The binder covers a mostly looped surface on a ProQ/FINO family protein from Photobacterium, reaching a short stretch of helix at one side. Basic side chains dominate part of this surface, beside glutamates and a nonpolar patch. The binder is a 114-residue nanobody, numbered sequentially along its chain rather than by an antibody scheme. Every structure and binding effect described here is computed, not measured.

Target sequence, possibly a single domain: MIELEQKSKPLTLNRNNAHKSTGIKPSRSKKLYKPTPVKKHKKLTKAELLARNEKQQRQDNIEKAQVWLCKTFPKVFNKTRLVPLEIGIHKKIAAVHKDQGGSDALGFGWQPLKRALRKWTSRPAYIRLLTEESLFRRSEVGGIAGEVTEEQAAIAKKAVNKLRAKRKKTNNKK

Starting nanobody: QVQLVESGGGLVQVGGSLRLSCVVSGSSISDYGVGWYRQAPGKRREMVADIDDDGTEYYAGSVKGRFTISRDNAKKTSYLQMNNVKPEDTGVYYCRLDSRYGYWGQGTQVTVSS

The two are predicted to dock like this:
Amino acid sequence: MIELEQKSKPLTLNRNNAHKSTGIKPSRSKKLYKPTPVKKHKKLTKAELLARNEKQQRQDNIEKAQVWLCKTFPKVFNKTRLVPLEIGIHKKIAAVHKDQGGSDALGFGWQPLKRALRKWTSRPAYIRLLTEESLFRRSEVGGIAGEVTEEQAAIAKKAVNKLRAKRKKTNNKK
Amino acid sequence: QVQLVESGGGLVQVGGSLRLSCVVSGSSISDYGVGWYRQAPGKRREMVADIDDDGTEYYAGSVKGRFTISRDNAKKTSYLQMNNVKPEDTGVYYCRLDSRYGYWGQGTQVTVSS
Repeated sequence: MIELEQKSKPLTLNRNNAHKSTGIKPSRSKKLYKPTPVKKHKKLTKAELLARNEKQQRQDNIEKAQVWLCKTFPKVFNKTRLVPLEIGIHKKIAAVHKDQGGSDALGFGWQPLKRALRKWTSRPAYIRLLTEESLFRRSEVGGIAGEVTEEQAAIAKKAVNKLRAKRKKTNNKK
Repeated sequence: QVQLVESGGGLVQVGGSLRLSCVVSGSSISDYGVGWYRQAPGKRREMVADIDDDGTEYYAGSVKGRFTISRDNAKKTSYLQMNNVKPEDTGVYYCRLDSRYGYWGQGTQVTVSS
């Protein structure tokens, strides 16, 4: 099961209780005879509905790819145990995807799979992992397939520093 | 707070044996791998052995056949049995927990003398 940040904020609604947070000030009374618009809620155009559906399908396919990665390669796509990935592992992953019948059999193609891999390697915890030179990189079956080089660790350290600066800006320290 | 403490280091003669321990506090180890690394003076840190959460063992070529890694999840401990030690095995040995954040011990010195 993918844990989604796509609980994406329907701020509505919030029956999740942020709503009662309402510390809402006493409302002023409204004028009499103000008509309630027949269509208070914005209706989506046909084009907007199609775009929303296409976006949802793309997200669903990325989610399928994420689940497939964790199920198919549990030695290296494990959220509680992070290991550096083999350089070029995407080629081996793509070969397994093809051998299992590809998009037709699995319900997602290479683009959602590439996006899922990028999401995995872009996580702050993964980037921090790469700051440790000489850690073993792991193949799709968990075997040893190289190491984190000094150059790669230096790049990761710069990326971690950038993440810290960004976090500092958003965390009002006081 | 997760902490790792290595012990069992010391002086050992060439061809001898030594057993290192890595005790983890503040976390279970059952879901994680434990790795052993070493660093000799003036050299980069290098991997020695790793044991996955399912007990699968991995070894650097220089120690394969001489060292054995193991784990005891109930004691939250990993062991490195070093047999037939050589002068190039001299260095500080560190353990690492392969959790989301990666935690290191402070190291234990192994010195191989003739």

In the starting model, binder Asp50, Asp52 and Asp54 in CDR2 and Asp98 in CDR3 form salt bridges with a cluster of target Lys75, Arg81 and Arg138. Binder Arg96 and Trp104 meet target Glu132 and Leu135. Each step alters the reference, the best design so far, which is initially this one. Substitutions are always in the binder.

## Step 1: Asp98

With methionine in place of Asp98 in CDR3, predicted affinity is lower. The aspartate forms a salt bridge with target Arg81, which a neutral methionine cannot do. That may be costly in this setting, though the variant cannot be placed reliably on the target, so its contacts are unknown. The reference stays.

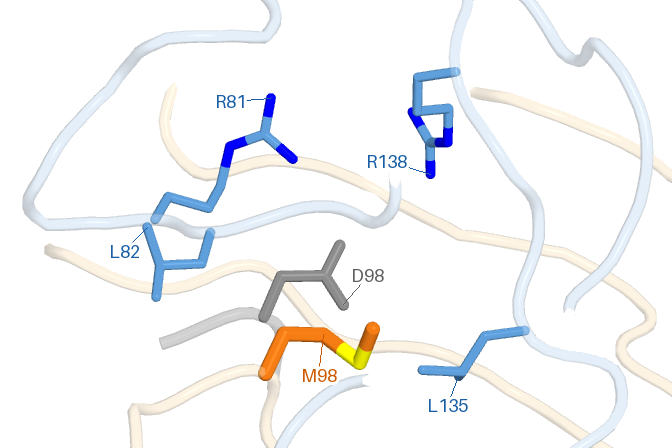
Methionine in place of Asp98 near target Arg81 and Leu82, with the old side chain gray, the new one orange and target residues blue. Each close-up shows one of several predicted models, with close polar atoms joined by dashes; the text counts only contacts that most of the models share.

## Step 2: Tyr32, Tyr59, Arg96, Tyr101

Arginine in place of Tyr32, leucine in place of Tyr59, tyrosine in place of Arg96 and serine in place of Tyr101 together give a large predicted loss. In the reference, Tyr32 in CDR1 rests against target Thr80, and Arg96 in CDR3 pairs with target Glu132; the other tyrosines are peripheral. Losing that charge pair is one plausible cause, but the changes cannot be separated and no dependable arrangement emerges. None is kept.

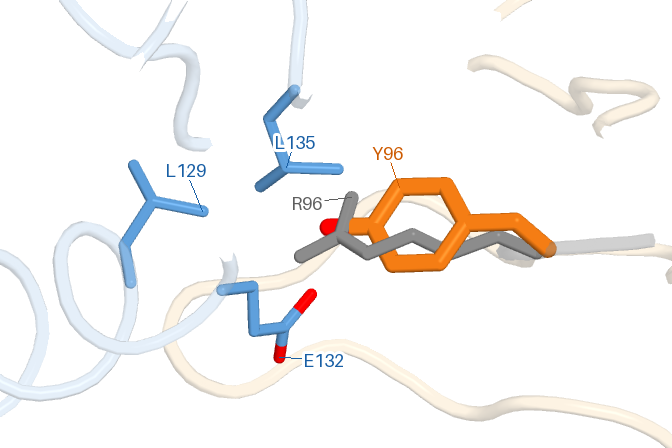
Tyrosine in place of Arg96, overlaid on the earlier pose, near target Glu132 and Leu135.

## Step 3: Tyr32, Gly33, Asp54, Gly102

This step puts arginine in place of Tyr32, isoleucine in place of Gly33, serine in place of Asp54 and isoleucine in place of Gly102, and it ranks far lower. Serine cannot keep the salt bridge from Asp54 to target Lys75, and branched side chains may crowd sites where glycines graze target Arg81 and Glu132. The binding geometry is uncertain, and the set is dropped.

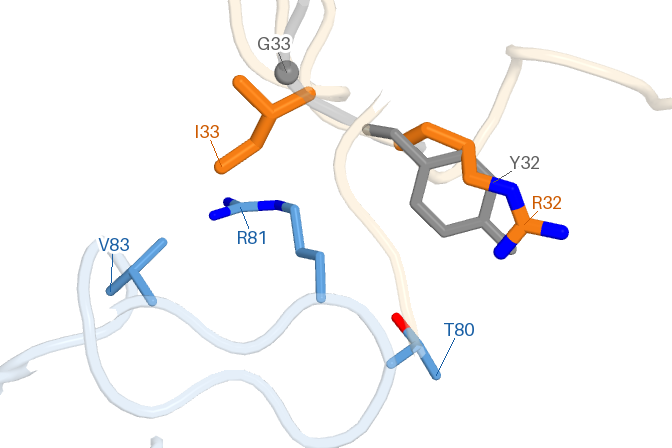
Arginine in place of Tyr32 and isoleucine in place of Gly33, near target Thr80 and Arg81.

## Step 4: Arg96

Lysine in place of Arg96 is expected to reduce affinity. Arginine both pairs with target Glu132 and lies against target Leu135. Lysine keeps the charge but is shorter and lacks the flat guanidinium group, so shape probably matters too, although its placement is unresolved. Arginine stays.

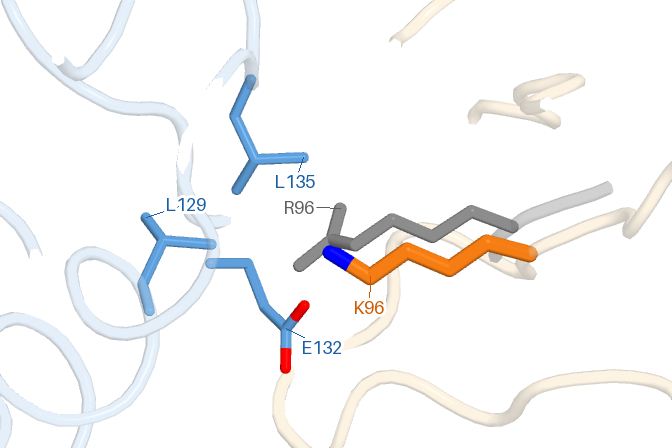
Lysine in place of Arg96, near target Glu132 and Leu135.

## Step 5: Gly102

Predicted affinity is much lower with methionine in place of Gly102. This CDR3 glycine only brushes target Glu132, so contacts do not explain the loss, and the variant has no trustworthy docked position. The loop may need glycine's small size or backbone freedom. The reference is unchanged.

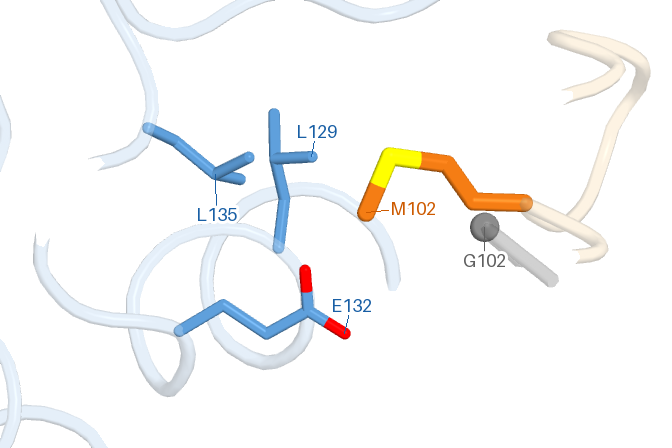
Methionine in place of Gly102, near target Leu129, Glu132 and Leu135.

## Step 6: Tyr32, Gly33, Tyr58, Arg100

Asparagine in place of Tyr32, alanine in place of Gly33, glycine in place of Tyr58 and glutamate in place of Arg100 are together expected to reduce affinity sharply. The set removes the rings resting on target Thr80 and the target's Gly142 to Ile144 loop, and reverses a charge beside target Ala125. With no settled pose, no single substitution can be blamed. All are discarded.

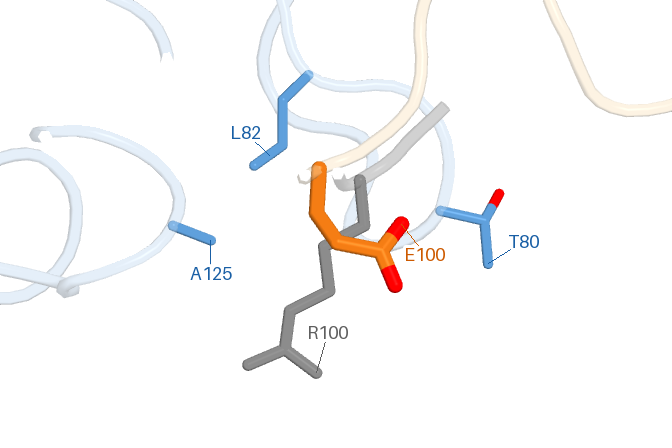
Glutamate in place of Arg100, overlaid on the earlier pose, near target Leu82 and Ala125.

## Step 7: Arg100

Tyrosine in place of Arg100 ranks lower. The CDR3 arginine leans on target Ala125 without forming a salt bridge. A rigid ring may fit there less easily than a flexible chain, but the model cannot position this variant with confidence. The reference holds.

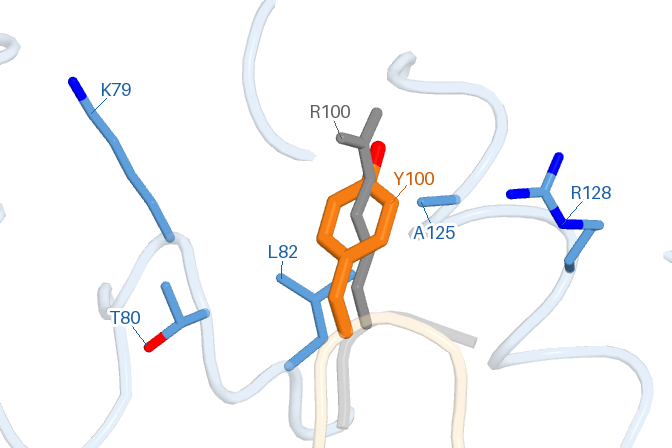
Tyrosine in place of Arg100, near target Leu82, Ala125 and Arg128.

## Step 8: Arg96

Valine in place of Arg96 brings a large predicted loss and is not kept. Valine has neither the charge for target Glu132 nor, probably, the reach for target Leu135. Its pose is undetermined, but a steeper drop than with lysine suggests that both charge and length contribute.

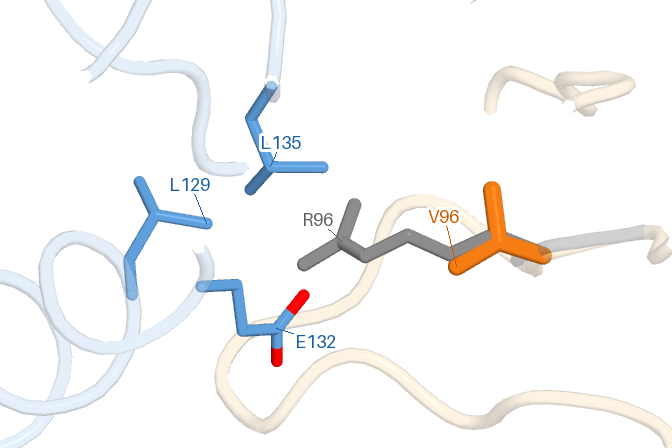
Valine in place of Arg96, overlaid on the earlier pose, near target Glu132 and Leu135.

## Step 9: Ser28, Asp98, Ser99, Arg100

With threonine in place of Ser28, methionine in place of Asp98, aspartate in place of Ser99 and proline in place of Arg100, the design ranks far lower. Ser28 has no lasting target contact, and Ser99 only skims target Thr80 and Leu82. Proline might distort CDR3 just as the salt bridge from Asp98 to target Arg81 disappears, though no reliable complex shows this. Nothing carries forward.

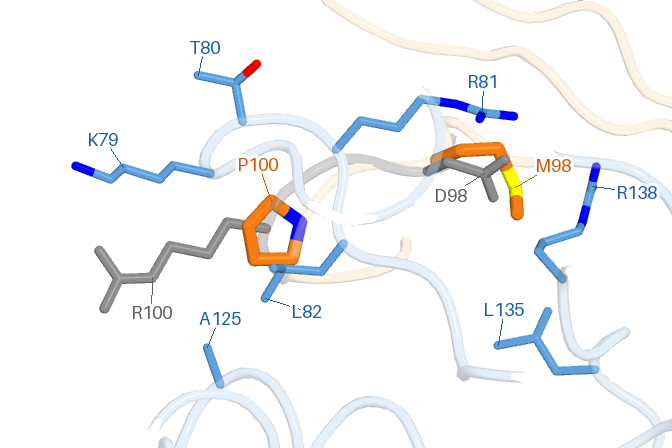
Proline in place of Arg100 and methionine in place of Asp98, near target Arg81, Leu82 and Ala125.

## Step 10: Asp50, Tyr59, Asp98, Tyr101

Tyrosine in place of Asp50, leucine in place of Tyr59, tyrosine in place of Asp98 and lysine in place of Tyr101 leave predicted affinity much lower. Both aspartates pair with target Arg81, and Asp50 also with target Arg138. Removing acids while adding a lysine plausibly suits this basic surface poorly, but the new contacts are unresolved. The reference stays.

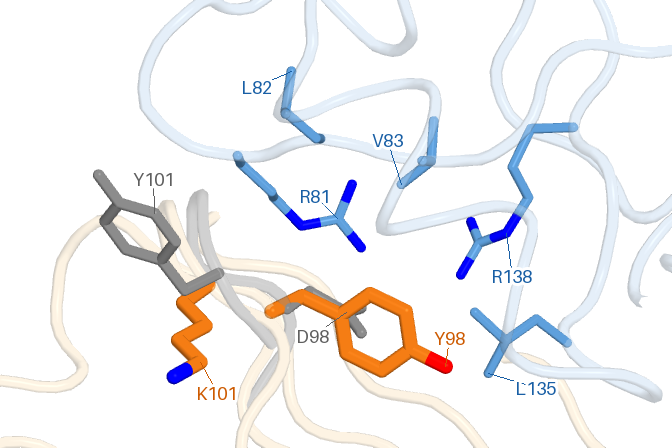
Tyrosine in place of Asp98 and lysine in place of Tyr101, overlaid on the earlier pose, with target Arg81, Leu82 and Arg138.

## Step 11: Tyr58

Phenylalanine in place of Tyr58 in CDR2 leaves predicted affinity about the same. The ring still lies against target Gly143 and Ile144 but loses its contact with target Gly142, including the backbone hydrogen bond. Binder Arg100 newly touches target Leu82. The hydroxyl appears dispensable, though tyrosine is retained.

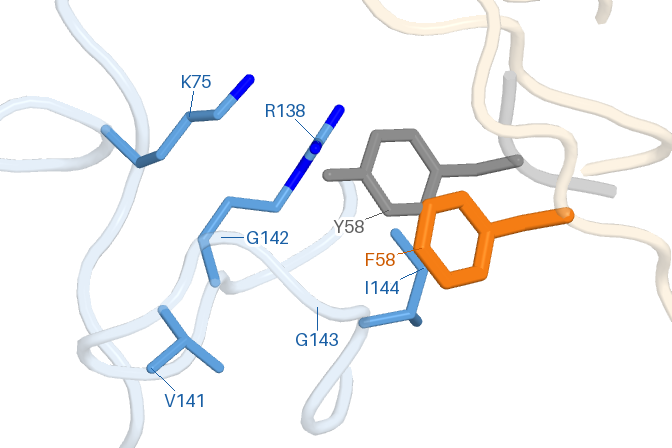
Phenylalanine in place of Tyr58, near target Gly142, Gly143 and Ile144.

## Step 12: Tyr101

Aspartate in place of Tyr101 in CDR3 gives a predicted gain. The tyrosine hardly reaches target Glu132, whereas aspartate forms a salt bridge with target Arg128, a likely source of the gain. Binder Asp53 also pairs with target Arg81, and the backbones of binder Asp98 and target Leu82 form a hydrogen bond. This design becomes the reference.

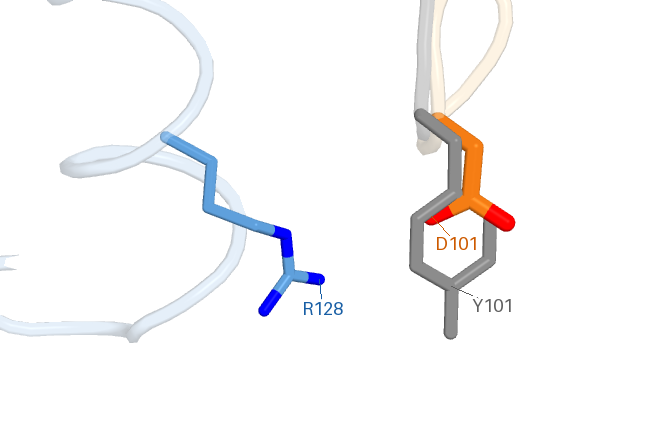
Aspartate in place of Tyr101, beside target Arg128.

## Step 13: Tyr32, Asp53, Asp98, Arg100

Proline in place of Tyr32, asparagine in place of Asp53, methionine in place of Asp98 and glutamate in place of Arg100 are together expected to enhance affinity. Glu100 stays against target Ala125 and adds a salt bridge to target Arg123. Pro32 sits against target Arg81 and hydrogen-bonds to it through the backbone. Asn53 and Met98 give up salt bridges to that arginine, although Met98 still rests on it and keeps the backbone bond to target Leu82.

Nearby, binder Asp50 gains a salt bridge to target Arg81 and leaves target Phe136, Asp52 loses its pairing with target Arg81 and Arg138, and Asp31 hydrogen-bonds to target Thr80. No substitution can take sole credit. Met98 and Glu100 both appeared in lower-ranked designs, so their surroundings seem to matter. All four enter the reference.

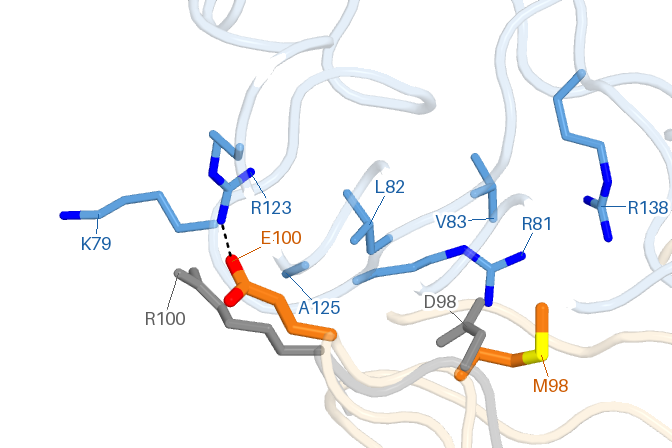
Glutamate in place of Arg100 and methionine in place of Asp98, near target Arg81, Leu82, Arg123 and Ala125.

## Step 14: Gly33, Asp54, Tyr58, Arg96

A large predicted loss follows from tyrosine in place of Gly33, glutamate in place of Asp54, tryptophan in place of Tyr58 and glycine in place of Arg96. Removing the salt bridge to target Glu132 fits the earlier results at binder position 96. Larger side chains near target Arg81, Lys75 and Gly142 may also interfere, but the pose is unreliable. The set is dropped.

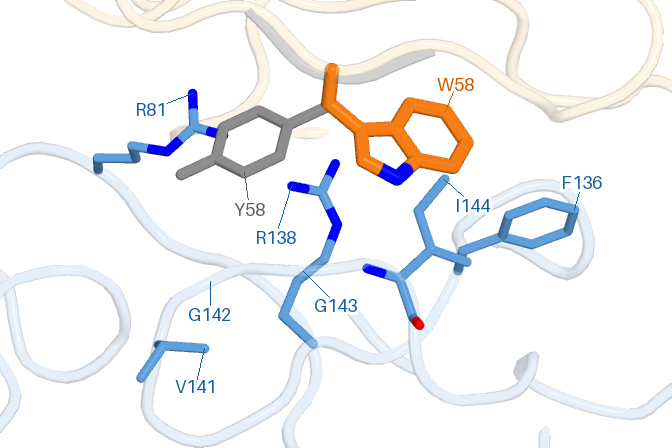
Tryptophan in place of Tyr58, overlaid on the earlier pose, near target Gly142, Gly143 and Ile144.

## Step 15: Asp50, Asn53, Arg96, Asp101

Tyrosine in place of Asp50, lysine in place of Asn53, asparagine in place of Arg96 and phenylalanine in place of Asp101 rank far lower as a group. They remove the binder's charged partners for target Arg81, Arg138, Glu132 and Arg128, and put a positive charge near Arg81. Any of this could contribute, and no convincing complex forms. The reference stands.

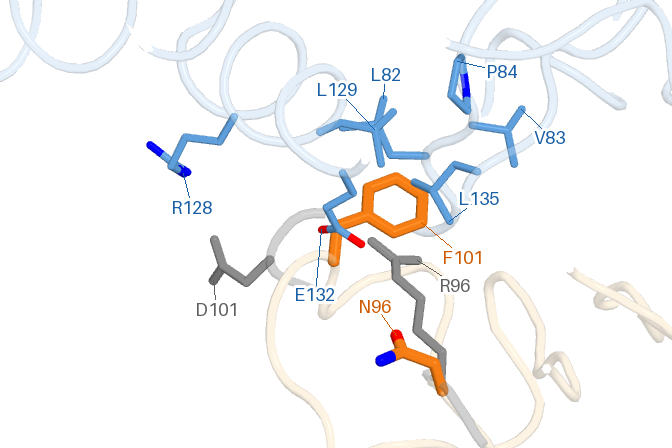
Phenylalanine in place of Asp101 and asparagine in place of Arg96, overlaid on the earlier pose, near target Arg128 and Glu132.

## Step 16: Asp31

With glycine in place of Asp31 in CDR1, predicted affinity is higher. Aspartate touches and hydrogen-bonds to target Thr80; glycine makes a hydrogen bond to it through the backbone, while binder Pro32 stops resting on target Arg81. These contacts do not explain the gain, though glycine may let the loop settle with less strain. It joins the reference.

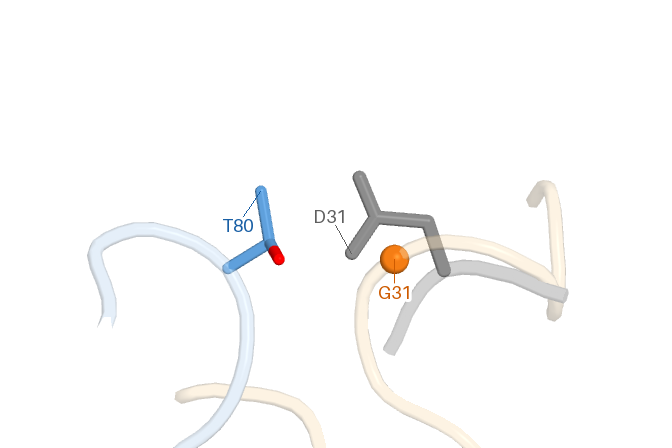
Glycine in place of Asp31, beside target Thr80.

## Step 17: Asp52

Methionine in place of Asp52 is expected to reduce affinity greatly. This CDR2 aspartate pairs with target Lys75 and lies against target Arg81. A longer, neutral side chain probably suits that basic cluster poorly, although the variant's placement is uncertain. Aspartate stays.

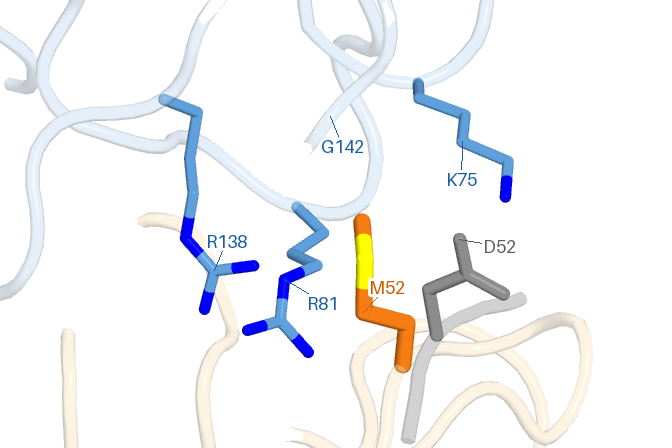
Methionine in place of Asp52, near target Lys75, Arg81 and Arg138.

## The resulting design

The best design comes from step 16. It carries Gly31, Pro32, Asn53, Met98, Glu100 and Asp101, ranks far higher than the start, and has a confidently predicted interface.

Its sequence: QVQLVESGGGLVQVGGSLRLSCVVSGSSISGPGVGWYRQAPGKRREMVADIDNDGTEYYAGSVKGRFTISRDNAKKTSYLQMNNVKPEDTGVYYCRLMSEDGYWGQGTQVTVSS

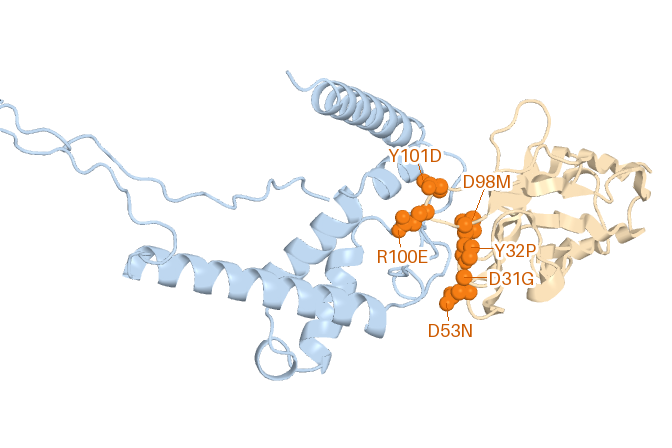
The whole final complex, with the target pale blue, the binder pale orange and side chains that differ from the start as orange spheres.

## What this target wants

The predictions favor acidic binder side chains facing the target's basic ones: Asp52 and Asp54 at Lys75, Asp50 at Arg81 and Arg138, Glu100 at Arg123, and Asp101 at Arg128. Single substitutions support Asp52 and Asp101 most directly. Target Glu132 and Leu135 are best served by arginine at binder position 96, for which even lysine is a poorer choice.

Around these, the models favor an aromatic ring at binder position 58 against the target's glycine-rich loop, and backbone hydrogen bonds from Gly31, Pro32 and Met98 to target Thr80, Arg81 and Leu82. The binder's framework also takes part, though it is untested: Tyr37 and Met47 cover target Leu135 and Phe136, Arg44 pairs with target Glu147, and Trp104 hydrogen-bonds to target Glu132.

The predictions argue against replacing binder Arg96, putting bulk at Gly102 or a ring at position 100, and removing an acid from the basic cluster without compensating changes nearby.